The starting design was a helical minibinder of 76 residues, set against the bacterial ribonuclease VapC. Its fourth helix made many of the contacts, with the first and third helices adding others.

The target's sequence was: MIVVDASAVVEVILDTPAAERIAKLFFDSGESLHAPHLLDVEVAQVLRRLAATGFVEAGRARGALADLADLQVVRYPHDVLLPRVWELRHNVSAYDAVYVALAETLDAKLLTGDRRLAAAIGHLHVETI

The binder began as: SELQREGVREFFASEEDFDYFLETAAEAKEAELDEAALRETIQDLFDEAAEEKGVDYGSGDLAVFLVMFRNFLKSQ

Modelled complex:
């Protein structure tokens, strides 16, 4: 099982220069992809910001959002994660903590491009991009 | 564009930090950094921007920042 965050997913759905390498990390192991429902909102906000600032054409951003819906990611509710999110409050934001809490709950690796998030969860449950 | 410039500027605490970003992007293009070196450079800039501004940027903010940096390289 692999938990994925917005930093990793956005590079794949926008086909960045890193997209091919990240897609190999997603799919070559044959492991299922997992995320909290928050992933969808975070990615939508990223695409909204990139379109509003002119870095991504609006039609391309809309297509990338559709590509997110086509990714085979198993999504999870937040409520059962909140006790652990609260325990992590001194280390990471609640937005990041929900990914950490999910990875711990599933005994899964967290695949992230964010070194700050990777450093916060310790070495046992993180794989950096 | 002015819209793109304003979008990038919002990540930084000061004009000096933004100027450093612009210089670093130009240097990265001239040096023709490979993806691993480029990612390290982008992450260093992102971490510095968060520290100087005193904000807790998340993975979504990093995703935006990565796209902006790479786009700026193409425009050089």

Nothing here was measured at the bench: both the structures and the changes in binding were computed predictions.

Helix 4 laid A63, V64, V67 and M68 across a hydrophobic surface formed by the target's V10, V46, L50 and F55. Helix 1 met the target around T53 and F55. Salt bridges joined the binder's E10 and D61 to target R49, its D44 and D47 to target R115, and its R39 and R70 to target E11. Each trial was built on the baseline, meaning the best design up to that point, and compared with it.

The first trial changed F to Y at position 11 and R to M at position 39. F11 had rested against target R49, while R39 paired with target E11 and touched I129. The result was a poorer predicted binder. Both new side chains only grazed the target. Losing the salt bridge was a plausible cost, though the loosened contact at position 11 may also have mattered.

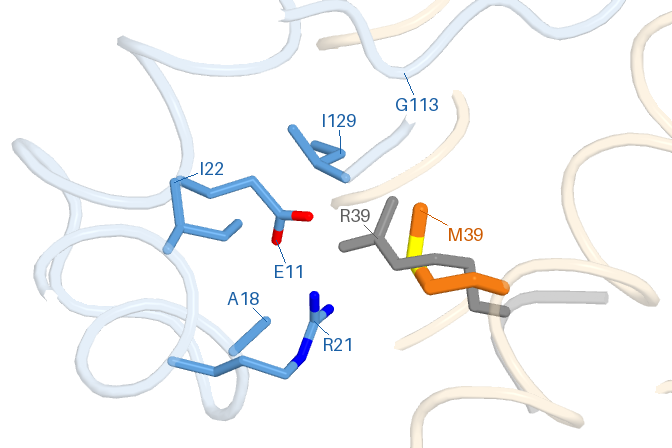
R (gray) to M (orange) at position 39 is shown with target residues in blue, including E11, R21 and I129. Throughout, dashed lines are the polar contacts of just the one model drawn; some don't hold up in repeat predictions, and the text doesn't count them.

Next came G to L at position 7 and E to W at position 51. G7 had lightly brushed target R49 and T53, as E51 had R116. This pair was computed to be strongly unfavorable. Leucine pressed on target T53, tryptophan found no lasting partner, and the binder's M68 lost touch with T53. The added bulk may have crowded that corner.

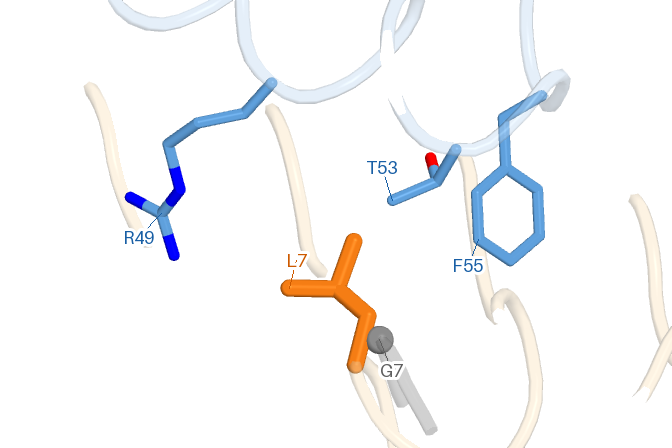
G to L at position 7 appears beside target R49, T53 and F55.

The third trial changed R to Y at position 70, on helix 4, where arginine had paired with target E11 and touched P17. It gave a better predicted binder and became the baseline. Tyrosine lay against target T16 and P17, and the binder's E35 gained a salt bridge to target R21. A flat ring on this loop apparently offered more than a second positive charge beside E11.

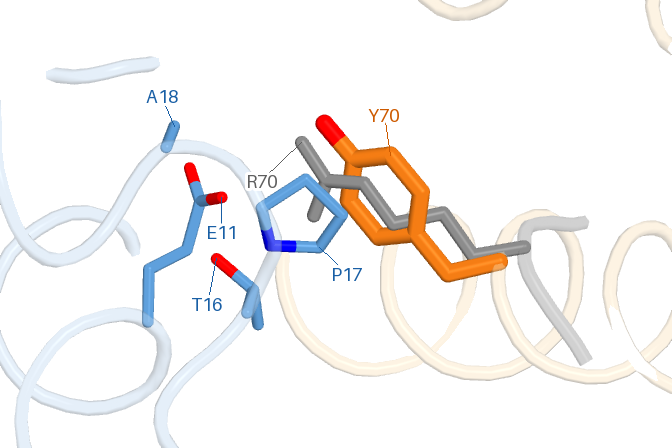
Target E11, T16, P17 and A18 accompany R to Y at position 70.

The fourth trial combined G to A at position 60 with S to Q at position 75. G60 had skimmed target A6, E42 and V46, and S75 had no stable contact. The combination was computed to be favorable, and both were kept. The new methyl group met target E42, and the binder's neighboring S59 gained hydrogen bonds to target D96, while Q75 stayed free. Both new residues suit a helix, but neither could be credited alone.

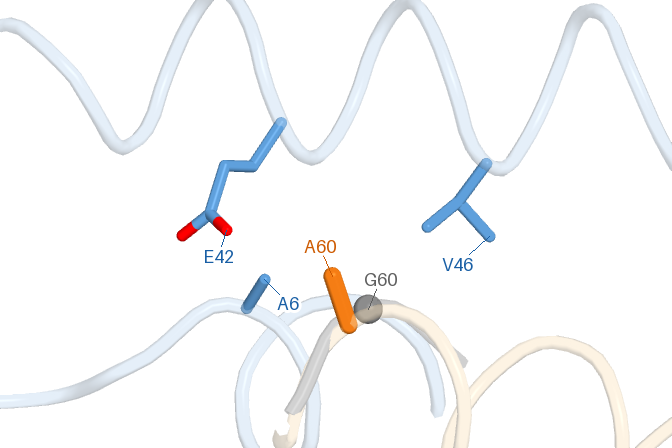
G to A at position 60 is drawn with target A6, E42 and V46.

Then came A to L at position 63, where alanine sat against target S7, V10 and V46. That made a poorer predicted binder. Leucine kept those partners and reached E11 too, but the binder's A60 came away from target E42, and its M68 from L50. The larger side chain probably disturbed how the helix was seated.

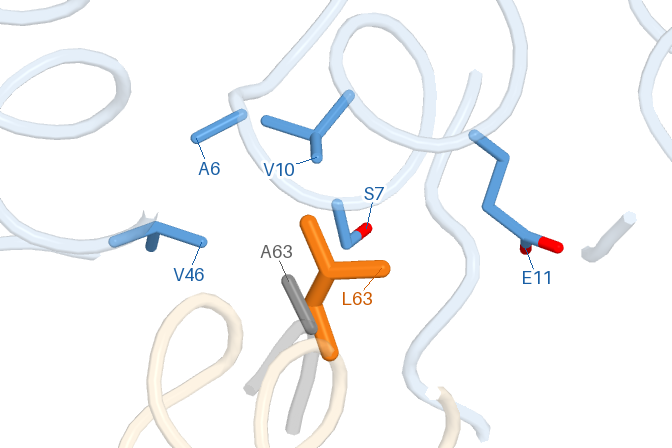
A to L at position 63 is shown among target S7, V10, E11 and V46.

The sixth trial changed A to G at position 37, which had no steady target contact, and F to L at position 72, which touched target F55. A better predicted binder emerged, and both mutations were carried forward. Leucine still touched F55 and glycine remained unengaged, so the contacts did not explain the gain.

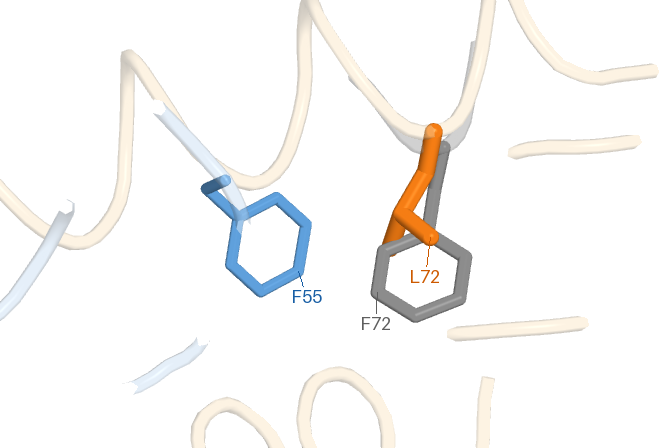
F to L at position 72 appears next to target F55.

The seventh paired E to M at position 40 with L to Q at position 66. E40 had grazed target R115, and L66 had leaned on target E11. Predicted binding was essentially unchanged, and the baseline stood. Glutamine hydrogen-bonded to E11 and methionine still only brushed R115, while the binder's D47 lost its salt bridge to R115. Gains and losses may have cancelled.

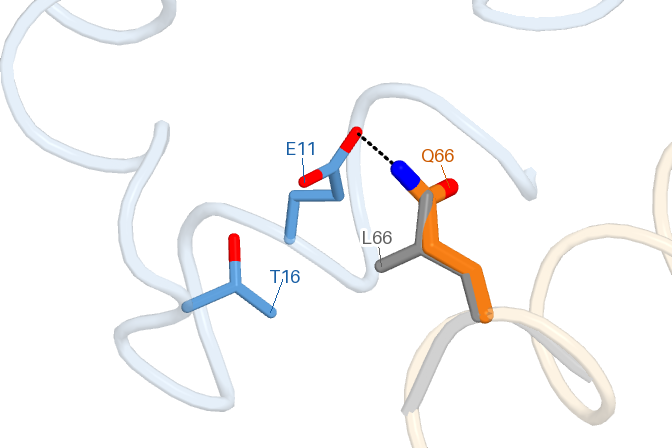
L to Q at position 66 is shown with target E11 and T16.

The eighth trial changed M to W at position 68 and N to D at position 71. Both old residues touched target F55, and M68 also reached L50 and T53. This was a much poorer predicted binder. Both replacements still met F55, but tryptophan traded L50 and T53 for R49, and the binder's Q4 lost its backbone hydrogen bond to T53. A bulky ring, a new charge, or both probably fitted this hydrophobic patch badly.

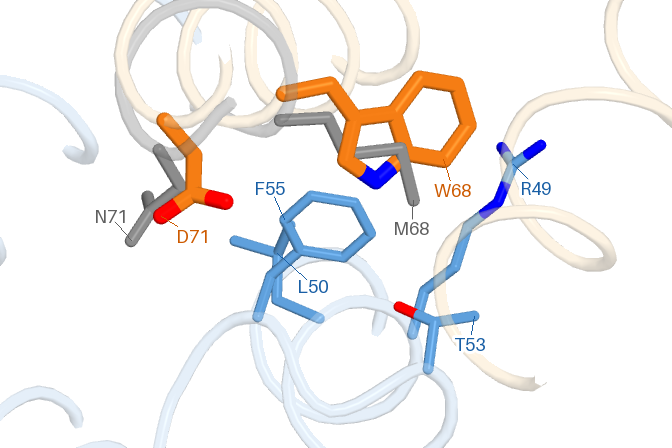
M to W at position 68 and N to D at position 71 appear with target R49, L50, T53 and F55.

The ninth trial restored two starting residues, with A to G at position 60 and Y to R at position 70. Alanine had touched target E42, and tyrosine T16 and P17. The change was computed to be strongly unfavorable. Arginine regained its salt bridge to target E11, but glycine made only faint contacts and helix 1 lost hydrogen bonds to target T53 and G54. The recovered charge pair apparently could not make up for the lost contacts.

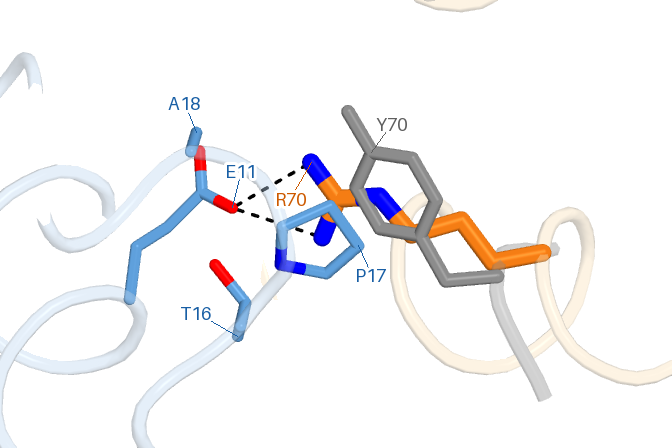
Y to R at position 70 is drawn beside target E11, T16, P17 and A18.

In the tenth, E to M at position 48 came with L to T at position 66. E48 had no regular partner on the target, whereas L66 lay against E11. The pair was computed to be favorable and joined the baseline. Threonine kept that contact, methionine made none, and the binder's L62 settled against target S7. A small polar residue may have suited the charged E11, although its effect was not isolated.

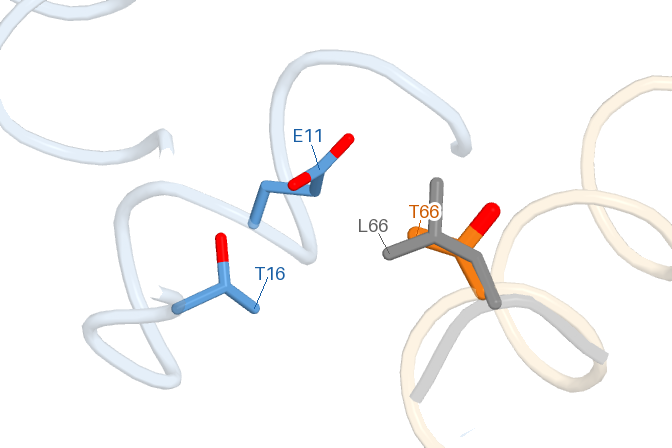
Target E11 and T16 are shown with L to T at position 66.

The eleventh trial changed V to S at position 67 and L to E at position 72. V67 had nestled against target L14 and L50, and L72 against F55. It produced a far poorer predicted binder. The pose shifted: serine hydrogen-bonded to target E11, glutamate had no lasting contact, and helix 1 lost contacts at target T53 and G54. Stripping hydrophobic side chains from this face was the likely cause.

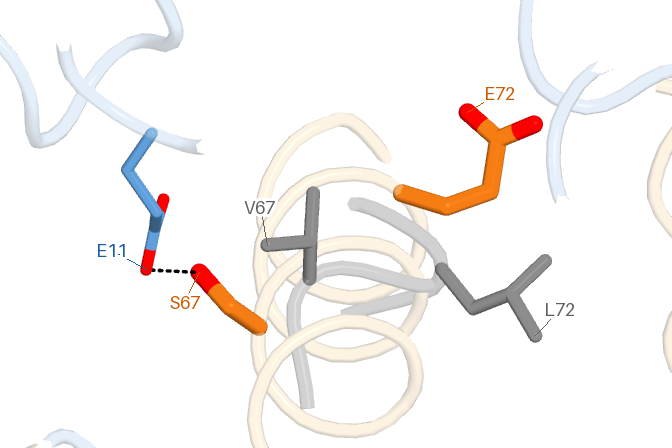
V to S at position 67 and L to E at position 72 appear with target E11, the old binder overlaid on the new pose.

Next was D to E at position 47, on helix 3, where aspartate formed salt bridges with target R115 and R116. This was computed to be about neutral and was not kept. Glutamate touched both arginines but paired only with R115. Their long, flexible side chains may have accommodated its extra length.

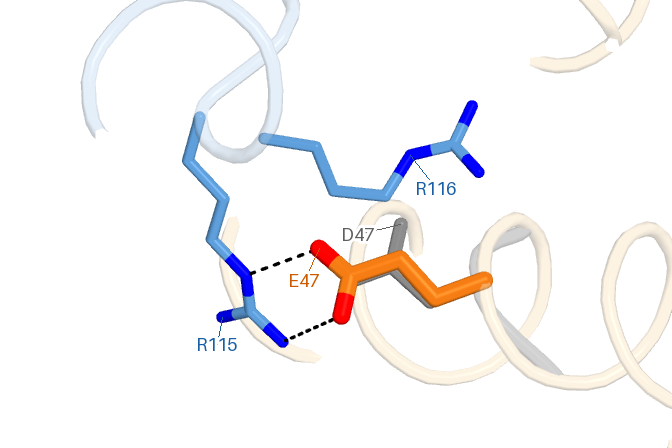
D to E at position 47 is shown with target R115 and R116.

The thirteenth trial changed D to Q at position 47, beside those same arginines, and L to M at position 72, against target F55. The prediction hardly moved, so the baseline remained. Glutamine hydrogen-bonded to R115 and rested on R116, and methionine held the F55 contact. This suggested that a charge at position 47 was dispensable, unless the two mutations offset each other.

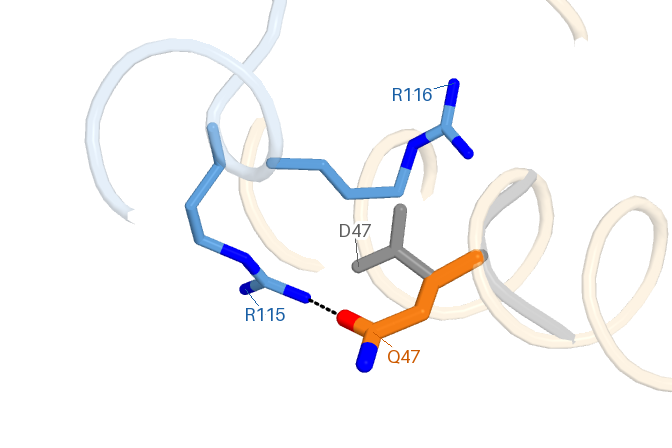
Target R115 and R116 are drawn beside D to Q at position 47.

The fourteenth changed only A to G at position 60, removing the methyl group that touched target E42. The design was an about equally good predicted binder, and alanine stayed. Glycine merely skimmed target A6, E42 and V46, so close contact there seemed to matter little. That pointed to losing Y70 as the main cost in the ninth trial, though the baseline had since changed.

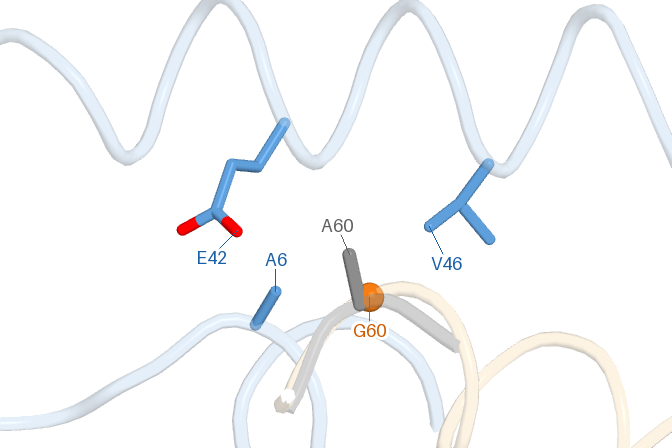
A to G at position 60 appears with target A6, E42 and V46.

The fifteenth trial joined R to F at position 39 with V to E at position 64. R39 had paired with target E11, and V64 had sat against V46 and R49. Together they were computed to be highly unfavorable. Phenylalanine scarcely reached the target, and glutamate formed a salt bridge with R49 but left V46 for L50. Losing the E11 pairing and placing a charge beside hydrophobic residues were both plausible costs.

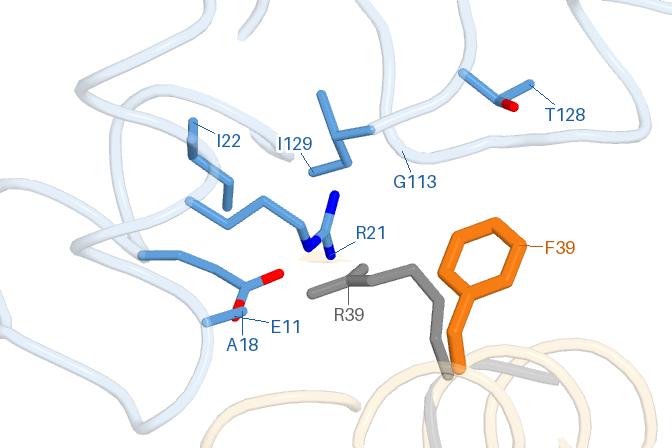
R to F at position 39 is shown near target E11, G113, T128 and I129.

Then came Q to K at position 4, on helix 1. Glutamine had touched target G54 and F55 and hydrogen-bonded to the backbone of G54, while its own backbone bonded to that of T53. Predicted binding stayed level, and the mutation was set aside. Lysine kept everything but the G54 hydrogen bond, suggesting that this bond was not essential.

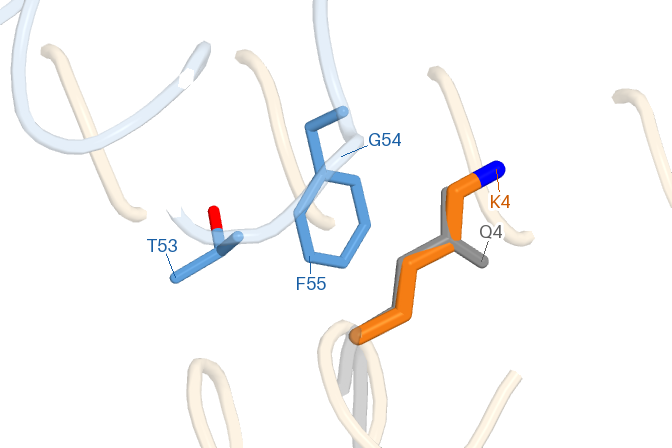
Q to K at position 4 is drawn with target T53, G54 and F55.

The seventeenth trial changed Q to Y at position 4, at that same target site, and G to S at position 58, a loop residue that grazed target D96 and D114. The outcome was a poorer predicted binder. Tyrosine kept T53 and F55 but lost G54, serine made only glancing contacts, and the binder's D47 lost its salt bridge to target R116. Either the ring's bulk or a less flexible loop could have been responsible.

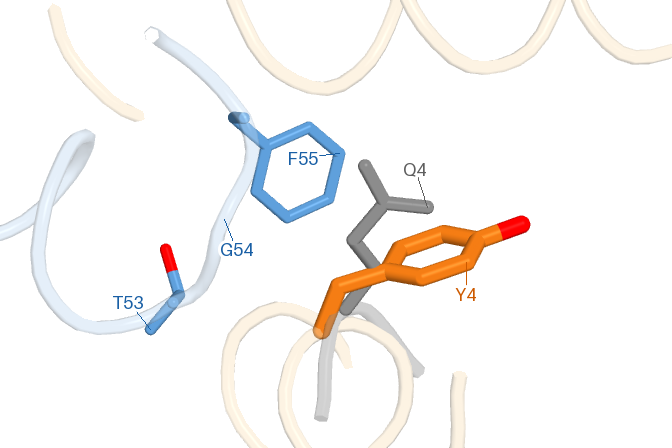
Target T53, G54 and F55 accompany Q to Y at position 4.

The eighteenth changed F to Q at position 11, where the ring lay against target R49. This single mutation gave a much poorer predicted binder. Glutamine hydrogen-bonded to R49 and touched T53, yet the binder's L3 and Q4 lost contacts with target T53 and G54, respectively. The ring had probably helped hold helix 1 in place.

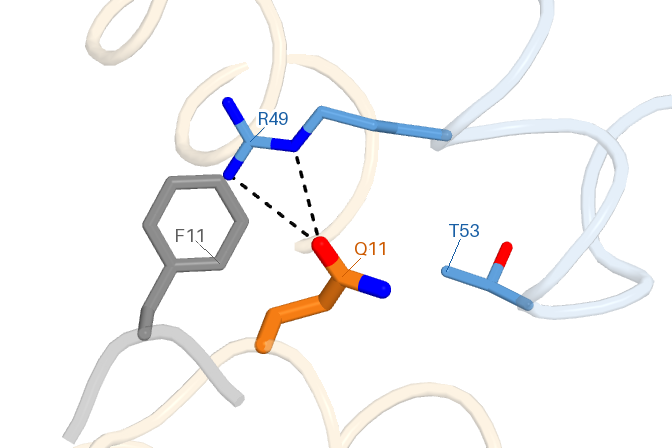
F to Q at position 11 appears with target R49 and T53, the old binder overlaid on the new pose.

The nineteenth trial changed A to D at position 26 and L to V at position 62. A26, on helix 2, had no steady target contact, while L62 touched target S7, G113 and D114. The pair was computed to be unfavorable. Valine no longer reached G113, and the binder's Q43 lost its hydrogen bond to the backbone of target R115. Shorter reach may have explained this, although aspartate, still off the interface, could have unsettled its own helix.

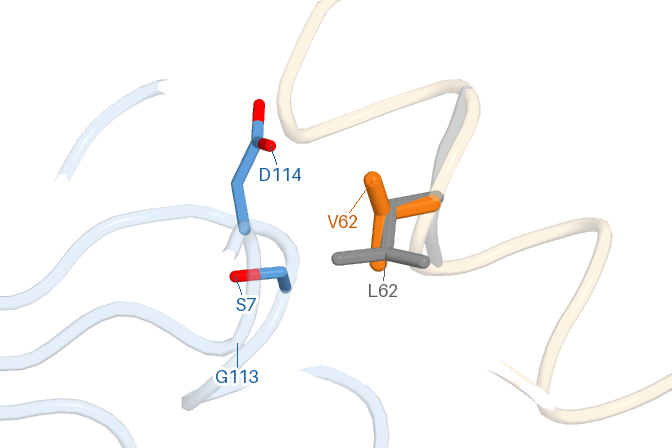
L to V at position 62 is shown with target S7, G113 and D114.

The best design overall was therefore the one from the tenth trial, a far better predicted binder than the start, with a confidently modelled interface. It carried the new residues G37, M48, A60, T66, Y70, L72 and Q75.

Its sequence was: SELQREGVREFFASEEDFDYFLETAAEAKEAELDEAGLRETIQDLFDMAAEEKGVDYGSADLAVFTVMFYNLLKQQ

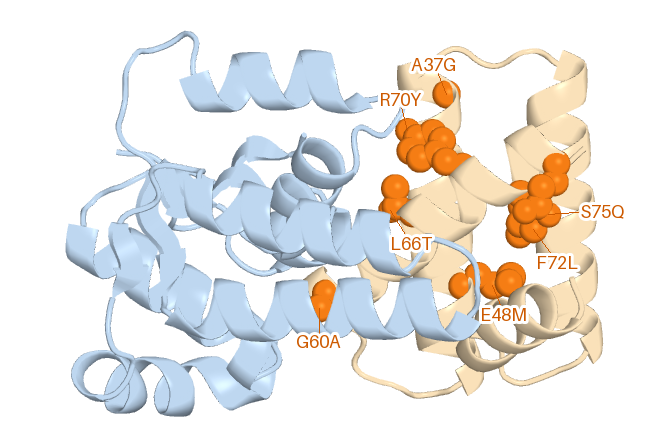
The final complex shows the target in pale blue and the binder in pale orange, with side chains changed from the start as orange spheres.

Taken together, the predictions favored a closely seated helix 4: a small alanine at 63, hydrophobic side chains at 62, 64, 67, 68 and 72, and tyrosine at 70 against target T16 and P17. They also favored phenylalanine at 11 against target R49. Arginine at 39 and threonine at 66, both facing target E11, had support only from paired mutations. Positions 4 and 47 tolerated other polar side chains, and position 60 accepted alanine or glycine.

The predictions argued against extra bulk at 63 and glutamine at 11. Less certainly, because those mutations came in pairs, they argued against larger residues at 7 and 68, and against polar or charged ones at 64, 67 and 72. On this target, a new hydrogen bond or salt bridge did not improve predicted binding when it came at the expense of hydrophobic fit.